# Editing a minibinder against an Hth domain-containing protein

The target was an Hth domain-containing protein from Halobacteria.

Target sequence: MPRRRNSDSGQYEEVYSTENIVELLRNTRLGTSEVADELGGHRTTAHERLHELKQGGVVTCQRVGNTQIWSLNDEEAH

Starting binder: SPASEAAAFASLDYYQGLAEEVLADFLNAAARAGLGGRITPELEERIRARLQRLAEELYQAARRGRGLPSREVDRRIEEAIEEEARRALQ

This is the structural model for those sequences.
Amino acid sequence: MPRRRNSDSGQYEEVYSTENIVELLRNTRLGTSEVADELGGHRTTAHERLHELKQGGVVTCQRVGNTQIWSLNDEEAH
Amino acid sequence: SPASEAAAFASLDYYQGLAEEVLADFLNAAARAGLGGRITPELEERIRARLQRLAEELYQAARRGRGLPSREVDRRIEEAIEEEARRALQ
Repeated sequence: MPRRRNSDSGQYEEVYSTENIVELLRNTRLGTSEVADELGGHRTTAHERLHELKQGGVVTCQRVGNTQIWSLNDEEAH
Repeated sequence: SPASEAAAFASLDYYQGLAEEVLADFLNAAARAGLGGRITPELEERIRARLQRLAEELYQAARRGRGLPSREVDRRIEEAIEEEARRALQ
């Protein structure tokens, strides 16, 4: 019997993986809600992951008007 | 500890950003329901002021090791917005 690692969390982390978010942002910039829409999740989940990636140096955020816009950090955008 | 490290993703910007997202969703939902005109600039300013105080409180609590899970933070923000709206629209 395959041992799931909190199977719902594992499936969840796979959708919001670093690789998926990097690929999503590779040639575009998106707001938090747009990231959530593209990955099929909720704003809270996308918000959490984007801030984790920001702390890890993968993405950066700037405000454009009233919207936070996410993009890859320069190092990740090769 | 690891819990404290996880809470470090909860910078002030994190709480302010989440509050902005929740408020934007609330305003969009109100507009779709035909209630946008009932959200006056004065009400919106009062909501934003309350959310700024809430974001600071949540951030300070997190800095002291008493941070809340993000789903609970979201719920607290929703409650604050709804409370202000209810009081104004009574």

All structures and outcomes described here were predicted by computation, not measured in experiments.

## 1. Candidate E21V, N28D

When E21V and N28D were modeled in binder helix 2, the complex was greatly stabilized. E21 had hydrogen-bonded to target T32, whereas V21 packed against target T32 and R43, suggesting that a small nonpolar group suited this spot. Position 28 made no steady contact before or after. The binder shifted, and its D13 gained a salt bridge to target R63. This candidate became the parent sequence.

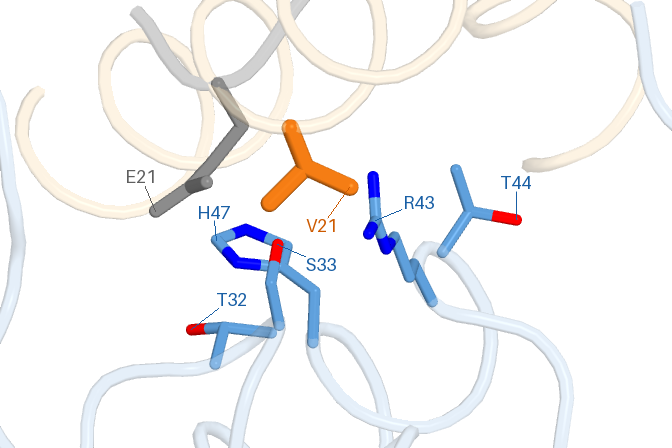
E21V near target T32 and R43, with the old side chain gray, the new one orange and target residues blue. Throughout, dashed lines are the polar contacts of just the one model drawn; the discussion ignores those that don't recur across predictions.

## 2. Candidate F9L, D13Y, L18N

In the F9L, D13Y, L18N variant, the predicted interaction was greatly weakened. In the parent sequence, F9 in helix 1 had grazed the target, while helix 2 residues D13 and L18 had paired with target R63 and rested on target H47, respectively. Losing that charge and packing may have mattered, but the variant could not be placed reliably.

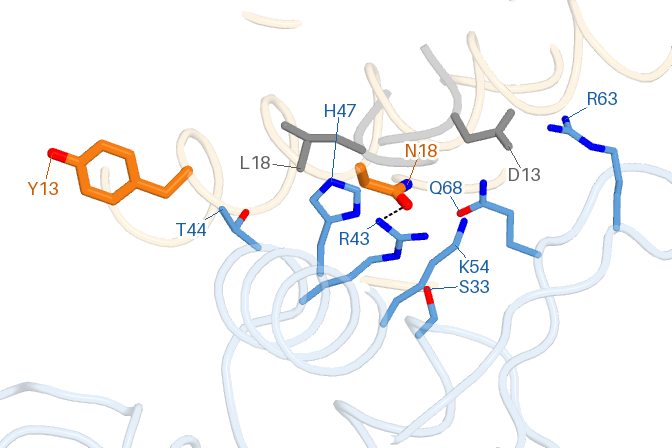
L18N and D13Y with target H47, R63 and Q68.

## 3. Candidate A8K, Q16A, S70E

With A8K, Q16A and S70E, predicted binding was stronger than that of the parent sequence. In helix 1, A8 had only brushed target Q55; K8 made a backbone hydrogen bond there and a salt bridge to target E52. That pairing perhaps outweighed placing E70, in helix 4, beside the similarly charged target E48. Position 16 remained peripheral, and the pose shifted. All three edits were carried forward.

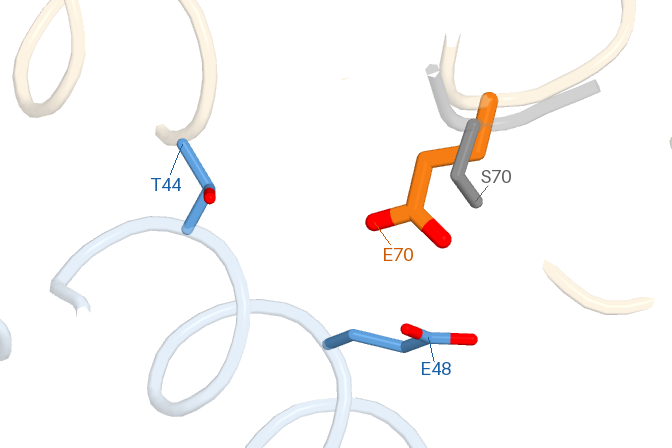
S70E with target T44 and E48.

## 4. Candidate F9H, L18I

F9H and L18I in the binder sharply weakened predicted binding. F9 had lain against target E48, H51 and E52, but the more polar H9 found no steady partner. Beta-branched I18 still touched target H47 but lacked leucine's backbone hydrogen bond to it and its packing against target T44. The K8 salt bridge also disappeared.

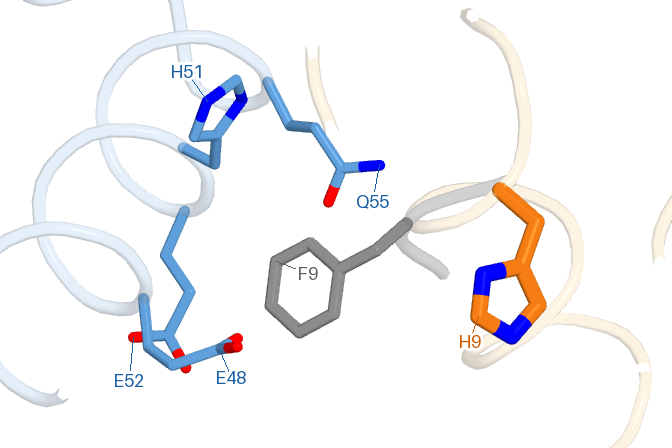
F9H with target E48, H51 and E52.

## 5. Candidate F9N, D13Y, D74H

In the presence of F9N, D13Y and D74H, modeled binding appeared diminished. The small, polar N9 lost the ring's packing, and the shifted binder lost its K8 salt bridge. Y13 kept a backbone hydrogen bond to target Q68 and reached target C61, apparently without compensating. Position 74, in helix 4, still only skimmed target T44.

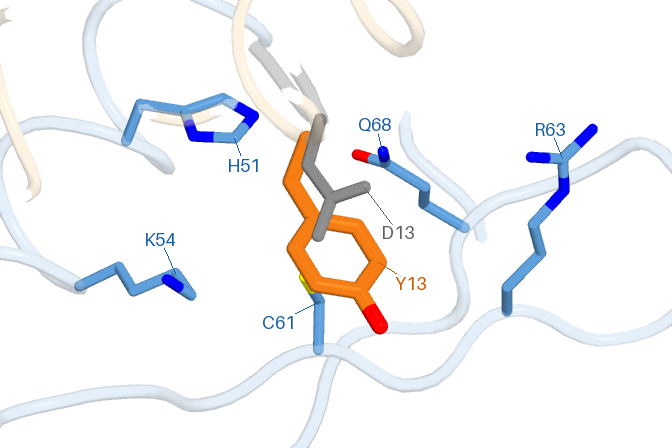
D13Y with target C61 and Q68.

## 6. Candidate K8A, R66E

After K8A and R66E, predicted affinity was lower than that of the parent sequence. A8 could not form lysine's salt bridge to target E52, and the pose moved. Binder position 66, in a loop, had no steady contact either way, so the lost bridge seemed the likelier cause, although the charge reversal could have contributed.

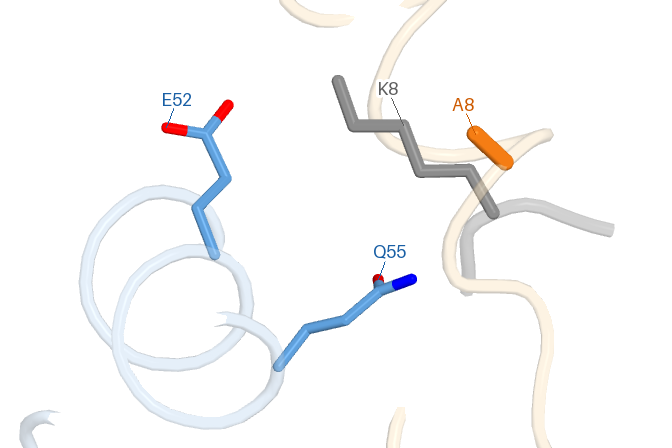
K8A with target E52 and Q55.

## 7. Candidate K8I, L18I, E20L

When K8I, L18I and E20L were modeled, the complex was severely destabilized. The edits removed the charge facing target E52, reshaped the side chain against target T44 and H47, and replaced the helix 2 glutamate resting on target N66. No dependable pose emerged to show which mattered.

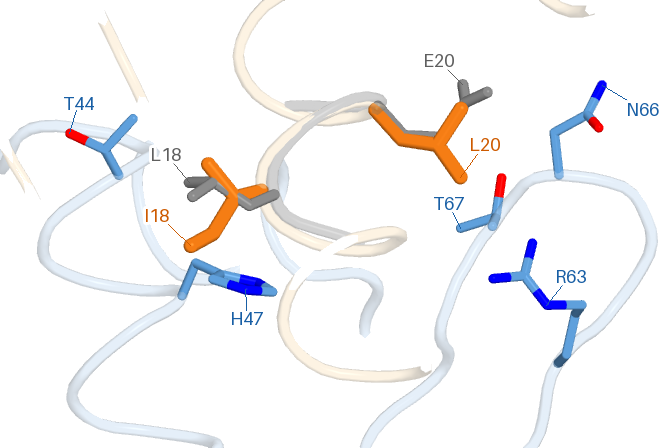
L18I and E20L laid onto the parent sequence's pose, with target T44, H47 and N66.

## 8. Candidate D25Q, D74L

In the D25Q, D74L variant, the computed interaction was much weaker. D25, in helix 2, had formed a salt bridge with target R43; neutral Q25 merely lay against it. Position 74 remained marginal. A negative charge beside target R43 therefore seemed valuable, and a new bridge from D13 to target K54 did not rescue the candidate.

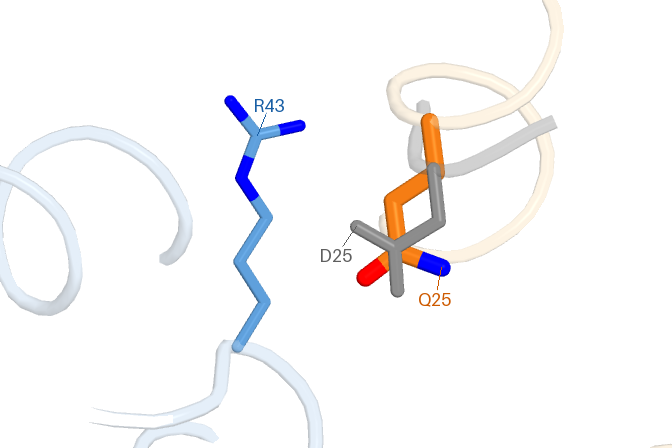
D25Q with target R43.

## 9. Candidate K8A, L18F

With K8A and L18F, predicted binding was far weaker than that of the parent sequence. A8 packed against target Q55 but gave up the salt bridge. F18 still contacted target T44 and H47, while F9 lost contact with target H51. The drop exceeded that of candidate 6, which shared K8A, hinting that the bulkier ring fitted position 18 poorly.

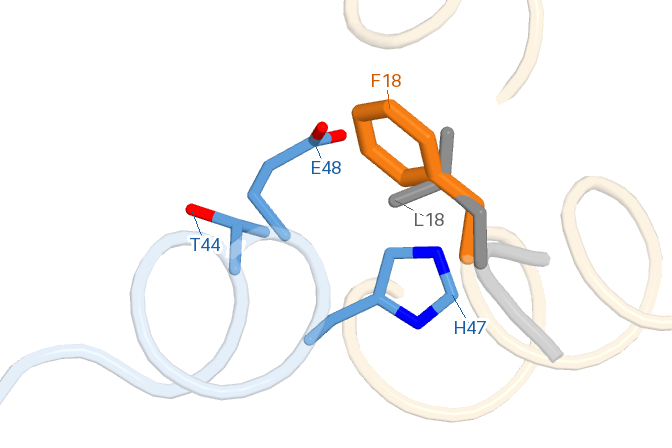
L18F with target T44, H47 and E48.

## 10. Candidate A24L, E70S

A24L and E70S in the binder strengthened predicted binding. In helix 2, L24 kept alanine's contact with target R43 and added a backbone hydrogen bond, its longer side chain plausibly covering more of the arginine. Restoring S70 removed a likely repulsion from target E48. Either edit could have helped, and both entered the parent sequence.

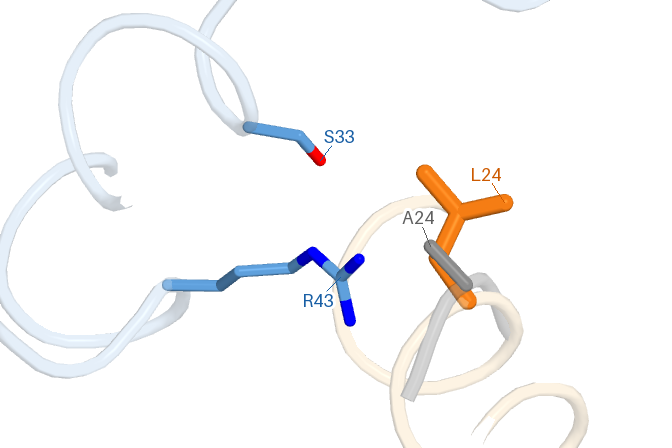
A24L with target S33 and R43.

## 11. Candidate Y14N, A16Y

In the presence of Y14N and A16Y, both in helix 2, modeled binding appeared greatly diminished. Y14 had packed against target H47 and H51. N14 gained a hydrogen bond to the latter but lost packing on the former, suggesting that a broad ring better suited these histidines. Y16 found no steady partner, and the shifted binder lost backbone hydrogen bonds at D13 and L18.

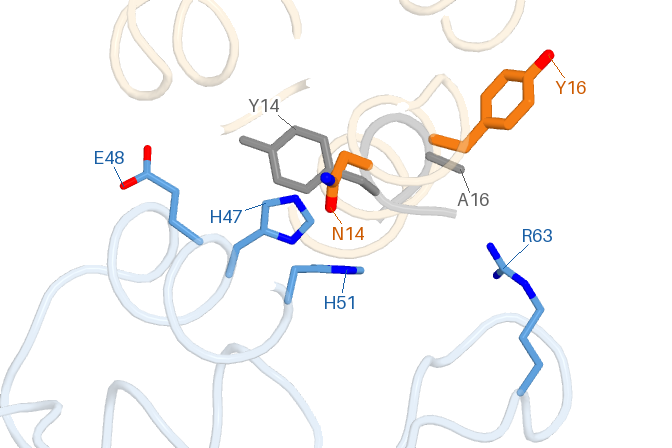
Y14N and A16Y with target H47, H51 and R63.

## 12. Candidate G17D, L24Y

After G17D and L24Y, predicted affinity fell. In helix 2, where glycine had made little contact, D17 hydrogen-bonded to target H51 and Q68. Y24 left target R43 for target N66 and T67. The binder moved and lost the D13 and L18 backbone hydrogen bonds, so the new contacts may have displaced more useful ones.

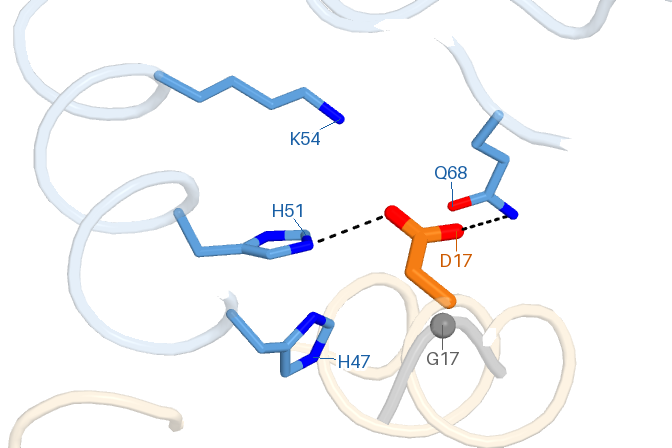
G17D with target H47, H51 and Q68.

## 13. Candidate F9Y, E20P

When F9Y and E20P were modeled, the complex was destabilized. F9 had packed against target E48 and E20 against target N66, and both contacts became glancing. The added hydroxyl may have fitted poorly, and proline, which lacks a backbone amide hydrogen, may have strained helix 2.

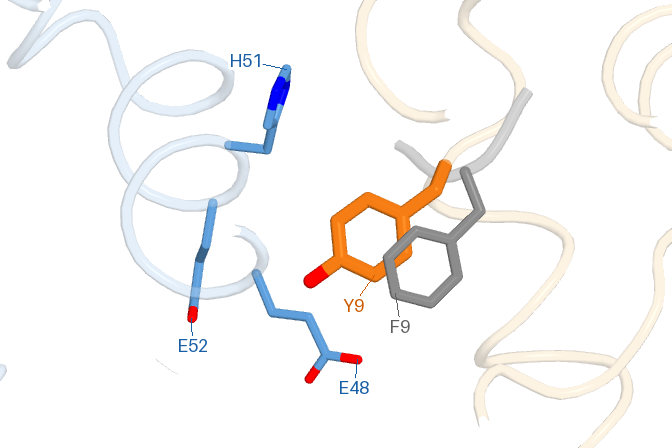
F9Y with target E48, H51 and E52.

## 14. Candidate K8R, D13Y

In the K8R, D13Y variant, the predicted interaction was greatly weakened. K8 had by now bridged both target E48 and E52, whereas R8 paired only with the latter. Y13 traded the backbone hydrogen bond to target Q68 for packing against target H51 and K54. The pose shifted and L18, V21 and L24 each lost packing, suggesting a disturbance along helix 2.

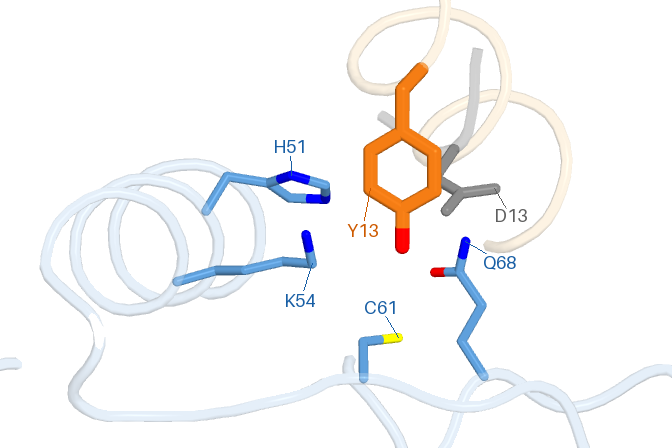
D13Y with target H51, K54 and Q68.

## 15. Candidate K8L, A16I

With K8L and A16I, computed binding was far weaker than that of the parent sequence. Uncharged L8 lost the salt bridges to target E48 and E52, consistent with that acidic patch preferring a positive partner. I16 only brushed target R63 and N66, and L24 no longer packed against target R43.

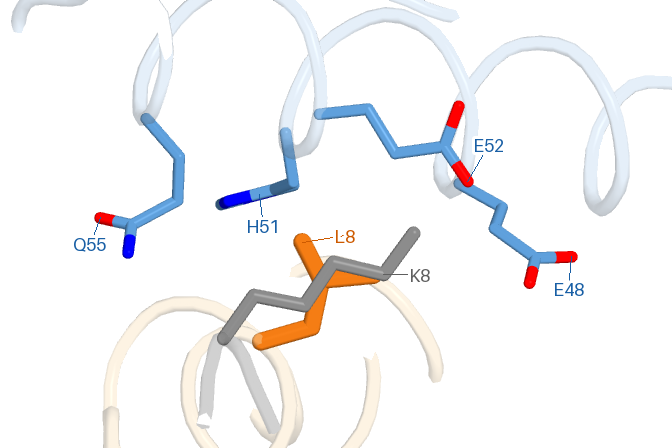
K8L with target E48, E52 and Q55.

## 16. Candidate K8Y, Y14N

K8Y and Y14N in the binder greatly weakened predicted binding. In a shifted pose, Y8 gave up the salt bridges, hydrogen-bonded to target H47 and packed against target H47, E48 and H51, while N14 scarcely reached the target. A ring supplied from helix 1 apparently could not replace the lysine and tyrosine together.

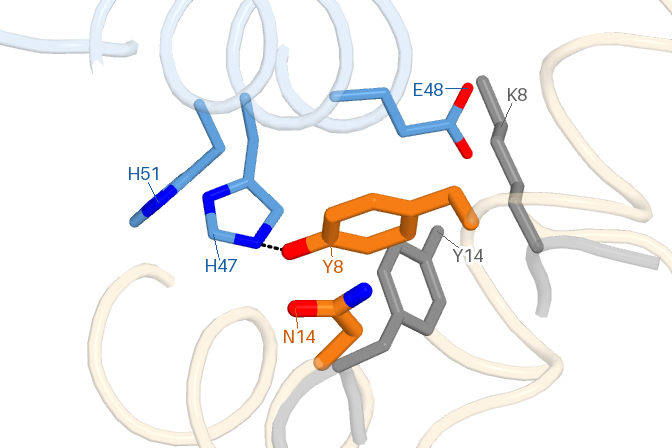
K8Y and Y14N, with the old binder laid onto the new pose beside target H47, E48 and H51.

## What the predictions favor

Candidate 10 was the best design. It carried A8K, Q16A, E21V, A24L and N28D, had a confidently modeled interface, and was predicted to bind far better than the start.

Final binder: SPASEAAKFASLDYYAGLAEVVLLDFLDAAARAGLGGRITPELEERIRARLQRLAEELYQAARRGRGLPSREVDRRIEEAIEEEARRALQ

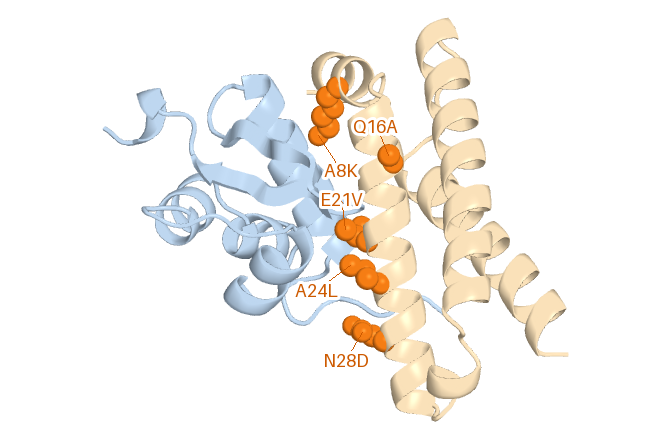
The final complex, with the target pale blue, the binder pale orange and side chains that differ from the start as orange spheres.

Edits always came in groups, so preferences at single positions are inferences. Around target R43, the predictions favor aliphatic packing from binder V21 and L24, with salt bridges from D25 and D28. Target H47 and H51 appear to suit an aromatic Y14, with L18 covering target T44 and H47. At target E48 and E52, the favored arrangement is a positive K8 beside a nonpolar F9. Binder D13 contacts target Q68, while binder E20 and R48 rest on target N66.

The predictions disfavor candidates that replace K8, F9 or L18, shrink Y14, neutralize D25, put tyrosine at 13 or 24, or put leucine or proline at 20. An acidic residue at 70, facing target E48, is probably also best avoided.